The target was a bacterial addiction module toxin of the HicA family, the toxic half of a toxin–antitoxin pair.

Target sequence: MPKRLNAREIEAFLKKGGFVLVSQEGSHRKWMNRSTGRMVIVPMHQGKELPIGTMMSIIKGSGLSKDFFGL

Starting antibody Fv: VH: QVKLVESGGGVVQPGRSLRLSCEASGFTFSITGIHWVRQAPGKGLEWVAVIGDDGDEKYYADSVKGRFTISRDNSKNTVFMQMDSLRAEDTAVYYCHREIYEDGVYEDYWGQGTLVTVSS VL: DIQMTQSPSTLSASVGDRVTITCRASQFIDIDLAWYQQKPGKAPKLLIYKASNLSSGVPSRFSGSGSETHFTLTISSLQPDDVATYYCQELEKLPATFGQGTKVEIK

Predicted structure:
């Protein structure tokens, strides 16, 4: 069974991985890695798991491994 | 040995432009974002801008947005900051700054800075 | 933007004294705070990251504590080499705001 994370959990891992919040527009929060400058956008849906495709797109764009996210 | 060297500072009148350079060595530049931080004489530190490793992502402090443009040439291991419409409050030492955050450990490297003086 | 307020602005103490500098954030920043030391004419030097982690090569007399919005940097026994200006910086978001600085002097 594929494990899914909610937006808050993803953001906690991004922060642990060196990302900082850059801006928010509506339910979308833009994060940037302070070391590499890579950017990801996290759609915030309070308490809900992200769709698998969205979650994997964020992880890929972050440059962090799946293992880093506990997956 | 990680090294960052800023250049291009000088004395200019308000409304004029300057272009700063930050030349990097001792690390893989093409996978590294670079920040600019400035310090007005006798004052504190102010974060100014950052550019991502491939040059696509750029972010600026509100105080410089629309006037400063950060860019990079990875073939020359150099970050540039074009400073247009300069104001007296832009007078500062400008540092380039590299941050590394791996496995919960934070490290950083600073250049020696380059002085920009904007006065009439 | 997050506002970072340091106190005191200037601190004068004797060699061997315990020195404490505080930094307050205008909003929650968890433990995403760094402390820097800067001597005249030099670039800043990282002392503490993530509120309490000592950077490599920094003397053990330096320590950091705090979370959420209230943070402290402590020098357990002030030495002449510690005369400098100290800055906190939040690393919670961009712009990554610095405090205004604390100048530490010896009496």
């Amino acid at each position: 069974m594929p494990k899914r994370l909610n937006a808050r959990e993803i953001e906690a891992f991004l922060k642990k991985g060196g990302f900082v919040l850059v801006s928010q527009e509506g339910s979308h929060r833009k994060w940037m890695n302070r070391s590499t400058g890579r950017m990801v956008i996290v759609p915030m849906h309070q308490g809900k798991e992200l769709p698998i495709g969205t979650m994997m797109s964020i992880i890929k764009g972050s440059g962090l491994s799946k293992d880093f996210f506990g997956l | 040995q990680v090294k960052l060297v800023e250049s291009g500072g000088g004395v200019v009148q308000p409304g004029r432009s300057l272009r700063l350079s930050c030349e990097a060595s001792g690390f893989t530049f093409s996978i590294t974002g670079i920040h600019w931080v400035r310090q007005a004489p006798g004052k504190g530190l102010e974060w100014v801008a950052v550019i991502g490793d491939d040059g696509d992502e750029k972010y600026y402090a509100d105080s410089v947005k629309g006037r400063f443009t950060i860019s990079r040439d990875n073939s020359k291991n150099t970050v540039f900051m074009q400073m247009d419409s300069l104001r007296a409050e832009d007078t500062a030492v400008y540092y380039c700054h590299r941050e590394i955050y791996e496995d919960g450990v934070y490290e950083d490297y600073w250049g020696q800075g380059t002085l920009v003086t904007v006065s009439s | 933007d997050i506002q970072m307020t340091q106190s005191p602005s200037t601190l004068s103490a004797s060699v061997g004294d315990r020195v404490t500098i505080t930094c307050r954030a205008s909003q929650f920043i968890d433990i995403d705070l760094a402390w820097y030391q800067q001597k005249p004419g030099k670039a800043p030097k990282l002392l503490i990251y993530k509120a309490s982690n000592l950077s490599s090569g920094v003397p053990s007399r330096f320590s950091g504590s705090g979370s959420e919005t209230h943070f402290t940097l402590t020098i357990s026994s002030l030495q002449p080499d510690d005369v400098a200006t100290y800055y906190c910086q939040e690393l919670e978001k961009l712009p990554a705001t610095f405090g205004q600085g604390t100048k530490v002097e010896i009496k």

Residues are numbered sequentially along each chain, not by an antibody numbering scheme. The site on the target comprised the R34–T36 loop, nearby strands bearing V20, L21, V22, M32 and M39, and a helix end around K15. All structures and binding changes were computational predictions, not measurements. Each design was made from, and compared with, the best one so far, called the template.

## Design 1

For light-chain K93R+L94M, the model expected binding to rise. In CDR-L3, R93 lay against target L21 as the lysine had. M94 kept the leucine's backbone hydrogen bond to target L21 and its contacts with V20 and V22, and also reached M32. The flexible methionine may have fitted this hydrophobic patch well, but neither mutation was tested alone. Both were carried forward, although some contacts were lost, including the backbone bond from light-chain E92 to target L21.

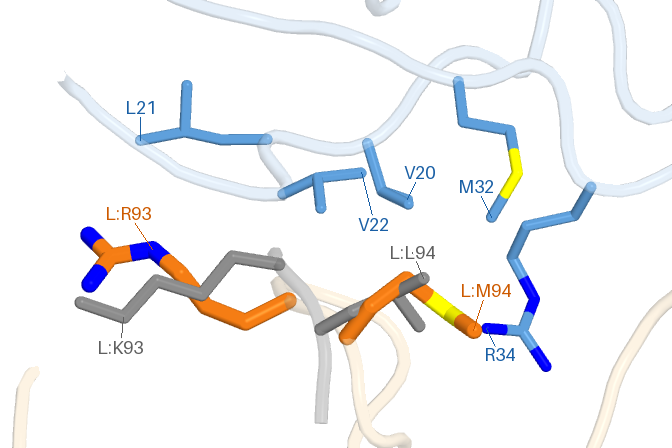
Light-chain L94M and K93R near target V20, L21, V22, M32 and R34, with old side chains in gray, new ones in orange and target residues in blue. Here and below, any dashes link polar atoms that lie close in one sampled model; the text counts only contacts that most of the models share.

## Design 2

Predicted binding after heavy-chain D53N + light-chain E92Y was improved. In CDR-H2, N53 kept the backbone hydrogen bond to target T36 but gave up the aspartate's salt bridge to R38. In CDR-L3, Y92 rested against target K15, where the glutamate had formed a salt bridge. These ion pairs therefore seemed dispensable, perhaps because exposed charges are already well served by water. This design became the template.

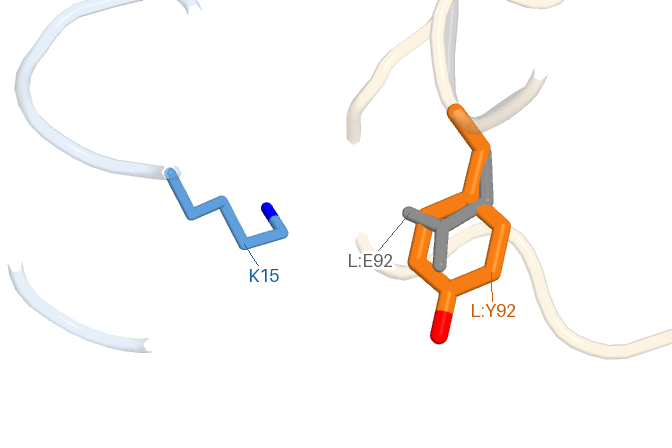
Light-chain E92Y beside target K15.

## Design 3

By the model's reckoning, the heavy-chain N53Y+E99S + light-chain L91Y variant was a weaker binder than the template. Y53 added packing against target T36 and R38, and Y91 touched target R34 as the leucine had. In CDR-H3, S99 could hydrogen-bond to R34, but the glutamate's salt bridge and packing were gone. Losing the counter-charge to this arginine was a plausible cause, though not an isolated one. The template was retained.

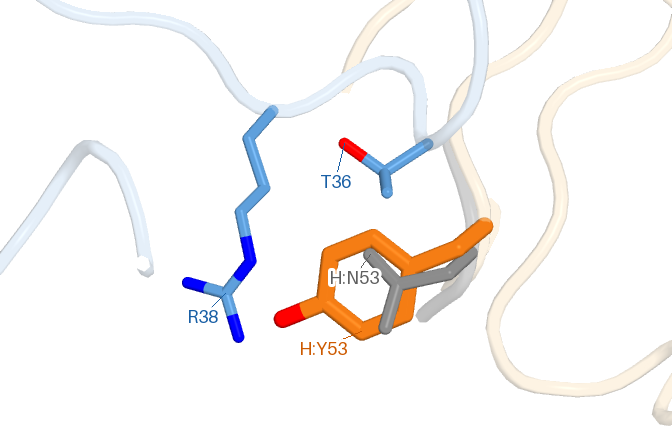
Heavy-chain N53Y beside target T36 and R38.

## Design 4

With light-chain A96S, the predicted affinity for the target rose. The CDR-L3 alanine had only grazed target R34, whereas the serine formed a hydrogen bond to it. A hydroxyl adds little bulk, and it probably gave the arginine another polar partner without crowding it. S96 was carried forward.

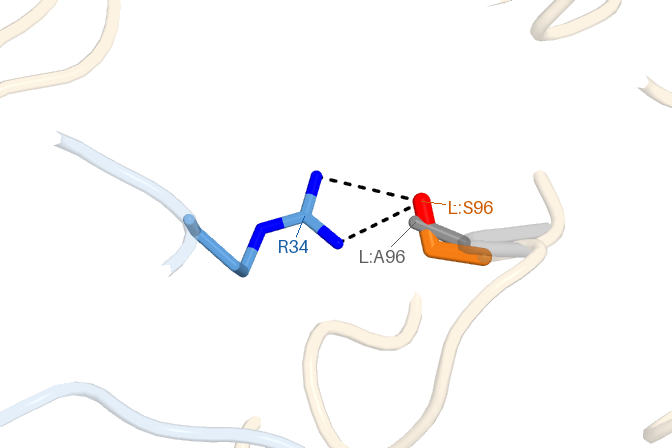
Light-chain A96S beside target R34.

## Design 5

The heavy-chain H35D + light-chain D32E variant was predicted to bind far less tightly than the template. In CDR-H1, H35 had hydrogen-bonded to the backbone of target R34, and in CDR-L1, D32 had formed a salt bridge with target K15. The variant could not be placed reliably on the target, so its contacts were unknown. Aspartate would be a poor substitute if the histidine served as a hydrogen-bond donor, but either mutation could have been responsible. Both were discarded.

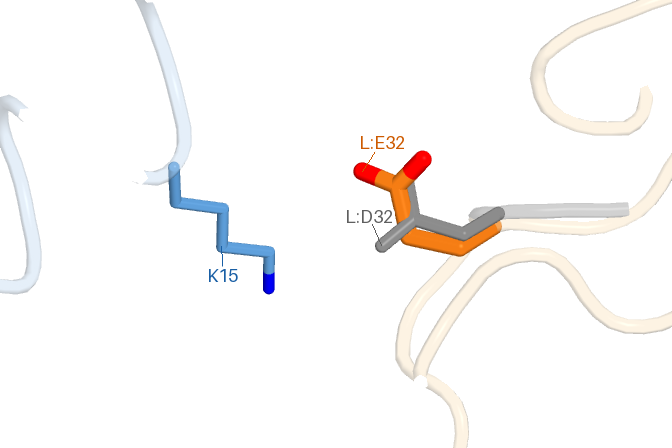
Light-chain D32E and target K15.

## Design 6

For heavy-chain I31K+G52N+E102F, the model expected stronger binding. In CDR-H3, E102 had lacked a consistent partner, while F102 settled against target G17 and F68. Glycine leaves the backbone exposed, offering an aromatic ring a flat surface. In CDR-H2, N52 packed against target G37, which the glycine had only brushed, and K31 in CDR-H1 remained peripheral. Heavy-chain E57 and Y101 also gained hydrogen bonds involving target M39 and S35, respectively. The broader interface may have explained the gain, and all three mutations entered the template.

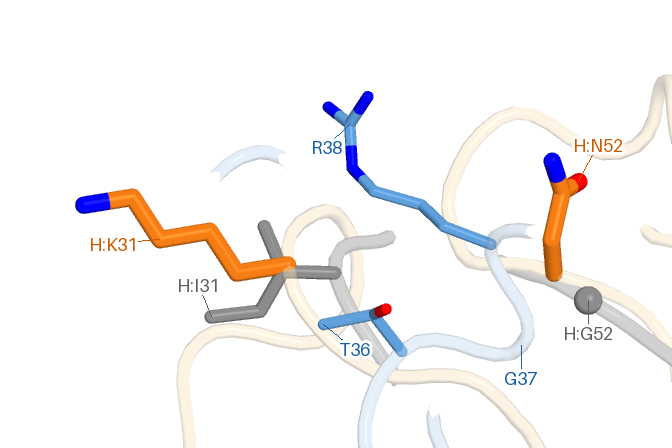
Heavy-chain G52N and I31K near target T36, G37 and R38.

## Design 7

Predicted binding after heavy-chain E57D was essentially unchanged. The shorter CDR-H2 side chain still touched target M39 but no longer hydrogen-bonded to its backbone, suggesting that this bond contributed little. The template kept E57.

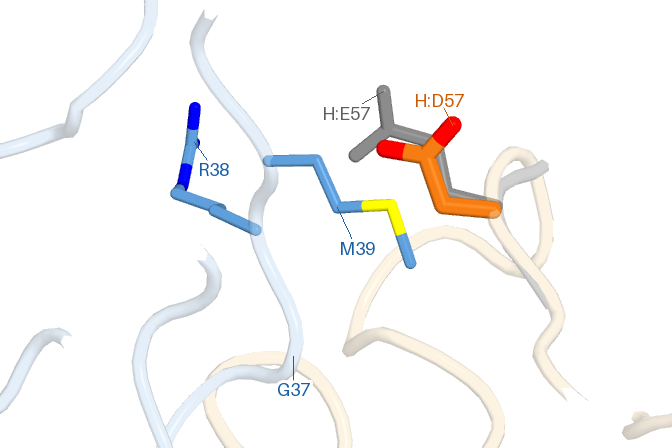
Heavy-chain E57D near target G37, R38 and M39.

## Design 8

By the model's reckoning, heavy-chain E57D+G104D gave a weaker binder than the template. D57 now only skimmed target G37, R38 and M39. In CDR-H3, G104 had lain just within reach of target K16, and D104 found no lasting contact. Because E57D alone had been neutral, the loss pointed to G104D or to the combination. The loop may have needed glycine's backbone freedom, although the contacts did not establish this. Neither mutation was kept.

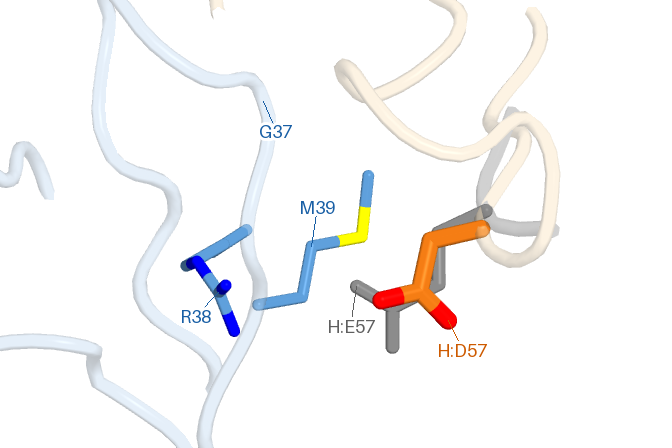
Heavy-chain E57D near target G37, R38 and M39.

## Design 9

With heavy-chain Y59L+E107D + light-chain I31T, the modelled affinity increased. In CDR-H2, L59 kept the tyrosine's packing against target V22 and M32, but not M39. Neither D107 nor T31 engaged the target, nor had their predecessors. Light-chain L91 and R93 gained contacts with target R34, while light-chain M94 left M32 and heavy-chain E57 lost its hydrogen bond to M39. The smaller leucine may have let CDR-L3 settle against R34, but its share was not isolated. This design became the template.

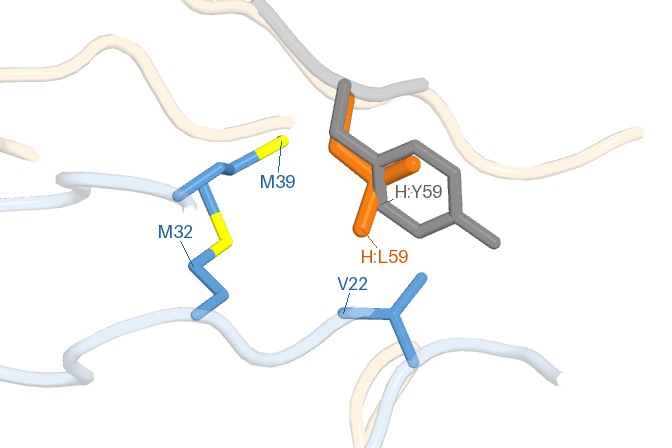
Heavy-chain Y59L near target V22, M32 and M39.

## Design 10

The heavy-chain F102L + light-chain L91V variant was predicted to bind less tightly than the template. V91 still touched target R34, but L102 lost the ring's contacts with target G17 and F68. Hydrogen bonds from heavy-chain Y101 to target S35, heavy-chain D103 to target K16 and light-chain R93 to target R34 also disappeared. The two smaller side chains may together have loosened the fit, and the template was retained.

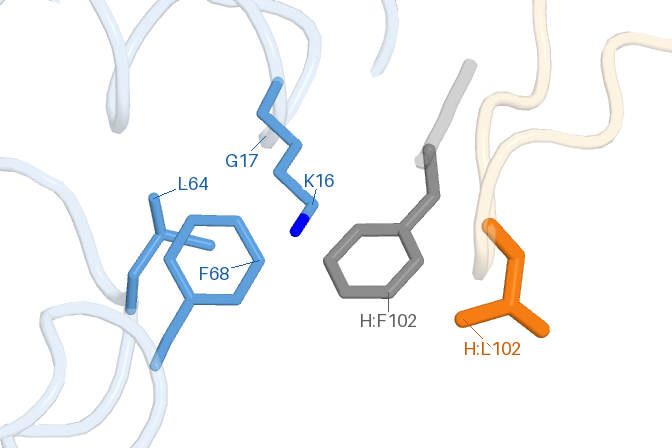
Heavy-chain F102L near target K16, G17, L64 and F68.

## Design 11

For heavy-chain E57L + light-chain D30R+Q89D, the model expected binding to fall sharply. In CDR-L1, R30 put a positive charge close to target K15, and the salt bridge from light-chain D32 to that lysine was lost. L57 made only glancing contact with target M39, where the glutamate had packed, and D89 lacked the glutamine's faint contact with target R34. Repulsion at K15 was a likely contributor, though the other mutations could not be excluded. None was kept.

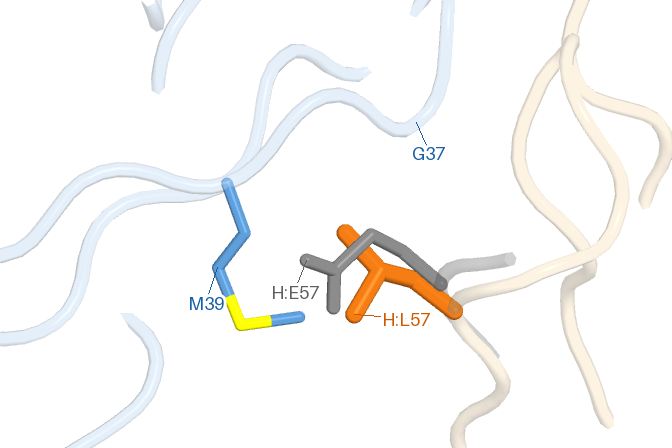
Heavy-chain E57L near target G37 and M39.

## Design 12

Predicted binding after heavy-chain K31R+I51M+E99Q was greatly reduced. Positions 31 and 51 had little contact with the target before or after. Q99 hydrogen-bonded to target R34 but lost the salt bridge and packing. Glutamine is close to glutamate in size but neutral, so this result, together with design 3, suggested that charge mattered here, although both designs carried other mutations. The template stood.

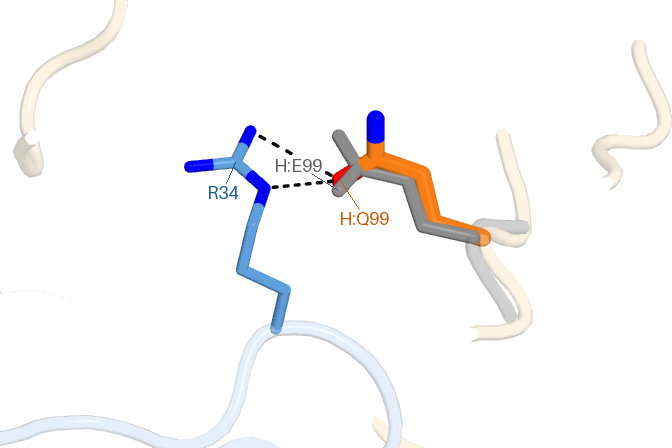
Heavy-chain E99Q beside target R34.

## Design 13

By the model's reckoning, the heavy-chain F102R+D103P + light-chain M94L variant was about as good a binder as the template. R102 lost the contacts with target G17 and F68, and P103 lost the aspartate's backbone hydrogen bond, packing and salt bridge with target K16. Meanwhile, L94 kept the backbone bond to target L21 and extended its packing from V20 to M32 and R34. Light-chain D30 and Y92 also engaged target K15. These light-chain gains may have offset the CDR-H3 losses. The template was not replaced.

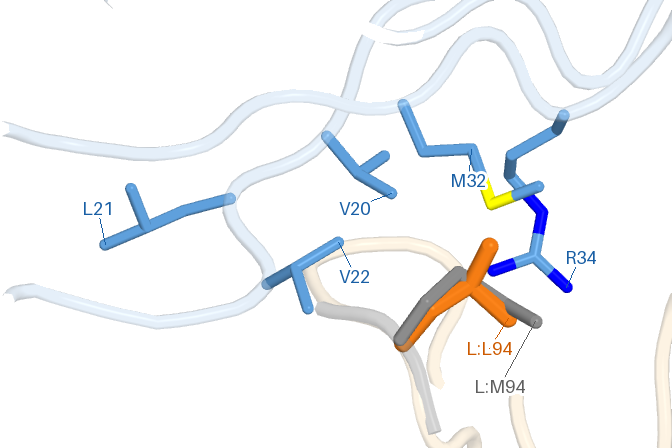
Light-chain M94L near target V20, L21, V22, M32 and R34.

## Design 14

With light-chain Y92W, the predicted affinity stayed about where it was. In this template, the tyrosine only lightly touched target K15, V20 and L21. The larger tryptophan packed against K15 without evident benefit, suggesting a tolerant position. Y92 was retained.

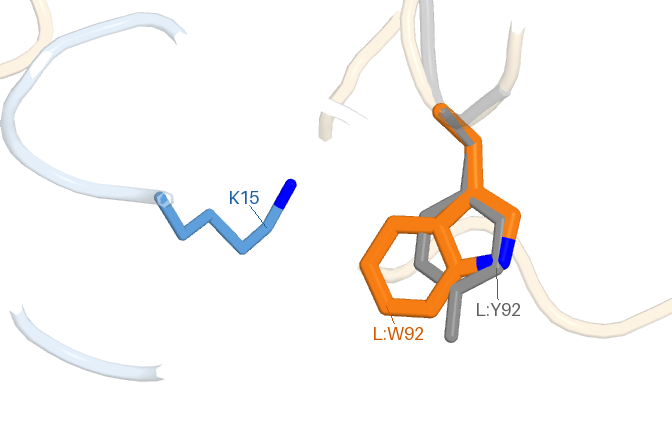
Light-chain Y92W beside target K15.

## Design 15

The heavy-chain G33Q variant was predicted to bind much less tightly than the template. The CDR-H1 glycine had formed a backbone hydrogen bond with target S35. The glutamine instead bonded to the backbone of target R34 and touched G37. Despite new contacts elsewhere, heavy-chain H35, V50 and E99 lost interactions with target R34, M32 and S35, respectively. The added side chain probably displaced the target loop from its close fit. The mutation was discarded.

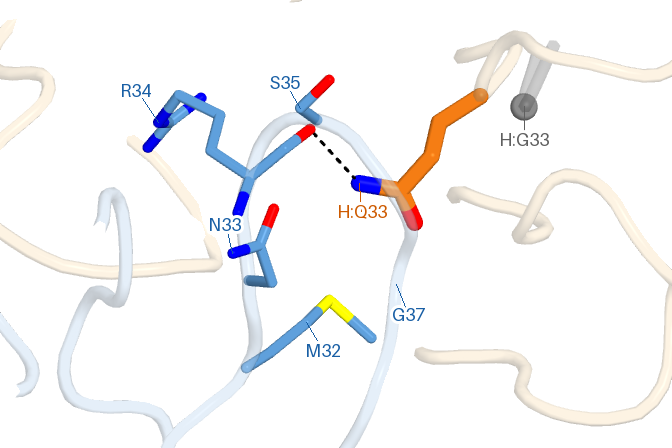
Heavy-chain G33Q near target M32, N33, R34, S35 and G37, with the old binder laid onto the new pose.

## Design 16

For heavy-chain T32A+G33D+N52L, the model expected a large fall in binding. In the template, T32 had grazed target S35 and T36, G33 had bonded to S35, and N52 had rested on target G37. No dependable pose emerged for the variant. Given design 15, a side chain at position 33 could have been enough to cause the loss, though the other mutations may have added to it. The template was retained.

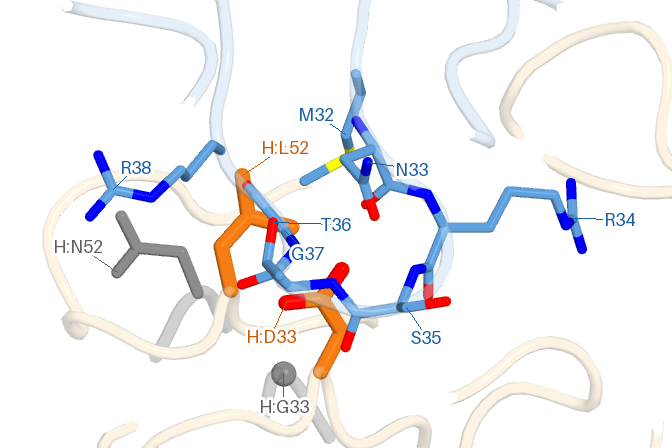
Heavy-chain N52L and G33D near target M32 and the N33–R38 segment, with the variant laid onto the earlier design's pose.

## Design 17

Predicted binding after heavy-chain T32S was much the same. Both residues made only slight contact with target S35 and T36, so the threonine's methyl group seemed to matter little. T32 was kept.

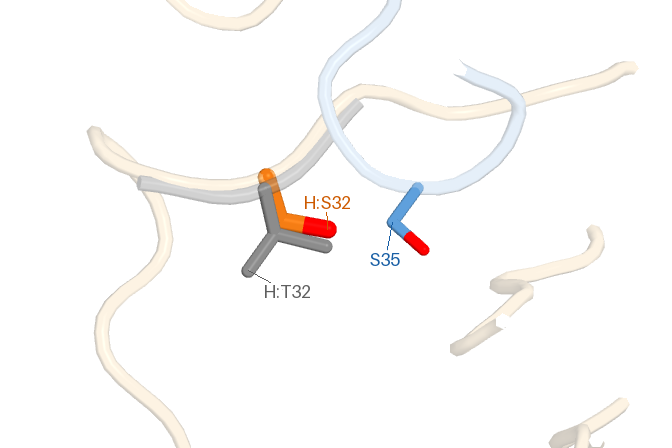
Heavy-chain T32S beside target S35.

## Final design and target preferences

Design 9 was the best overall, with a confidently modelled interface and far better predicted binding than the starting antibody. It carried heavy-chain I31K+G52N+D53N+Y59L+E102F+E107D and light-chain I31T+E92Y+K93R+L94M+A96S.

Final sequence: VH: QVKLVESGGGVVQPGRSLRLSCEASGFTFSKTGIHWVRQAPGKGLEWVAVINNDGDEKLYADSVKGRFTISRDNSKNTVFMQMDSLRAEDTAVYYCHREIYFDGVYDDYWGQGTLVTVSS VL: DIQMTQSPSTLSASVGDRVTITCRASQFIDTDLAWYQQKPGKAPKLLIYKASNLSSGVPSRFSGSGSETHFTLTISSLQPDDVATYYCQELYRMPSTFGQGTKVEIK

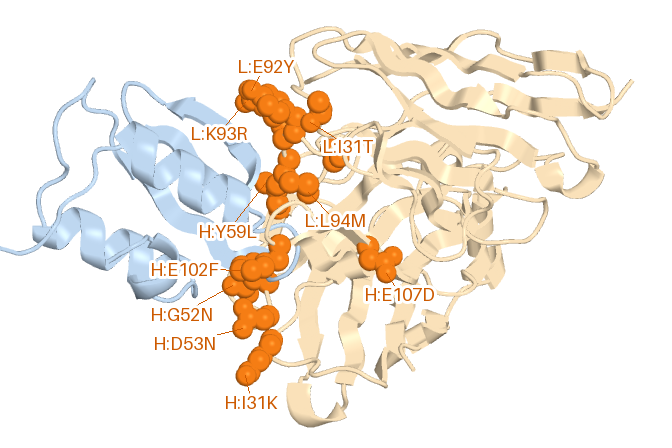
The final complex, with the target in pale blue, the binder in pale orange and side chains that differ from the start as orange spheres.

The predictions favored a close fit around the target's R34–T36 loop. R34 was best served by an acid at heavy-chain 99 and a small hydrogen-bonding residue at light-chain 96, where serine gave the only gain traced to a single mutation. The loop's backbone was held by heavy-chain G33, H35 and N53, with glycine the only residue that worked at position 33 among those tried.

Around that loop, the predictions favored aliphatic side chains at heavy-chain 50 and 59 and light-chain 94 against target V20, V22 and M32. The final design also paired light-chain D32 with target K15, heavy-chain D103 with target K16, and heavy-chain F102 with target G17 and F68, although the last two pairings could apparently be traded for contacts elsewhere. Heavy-chain 32 and 57 and light-chain 92 accepted conservative changes.

The clearest thing to avoid was a bulky side chain at heavy-chain 33. With less certainty, because the mutations came in groups, the predictions also argued against neutralizing heavy-chain E99, placing a positive charge at light-chain 30 beside target K15, replacing heavy-chain G104 with aspartate, or altering heavy-chain H35 and light-chain D32 together.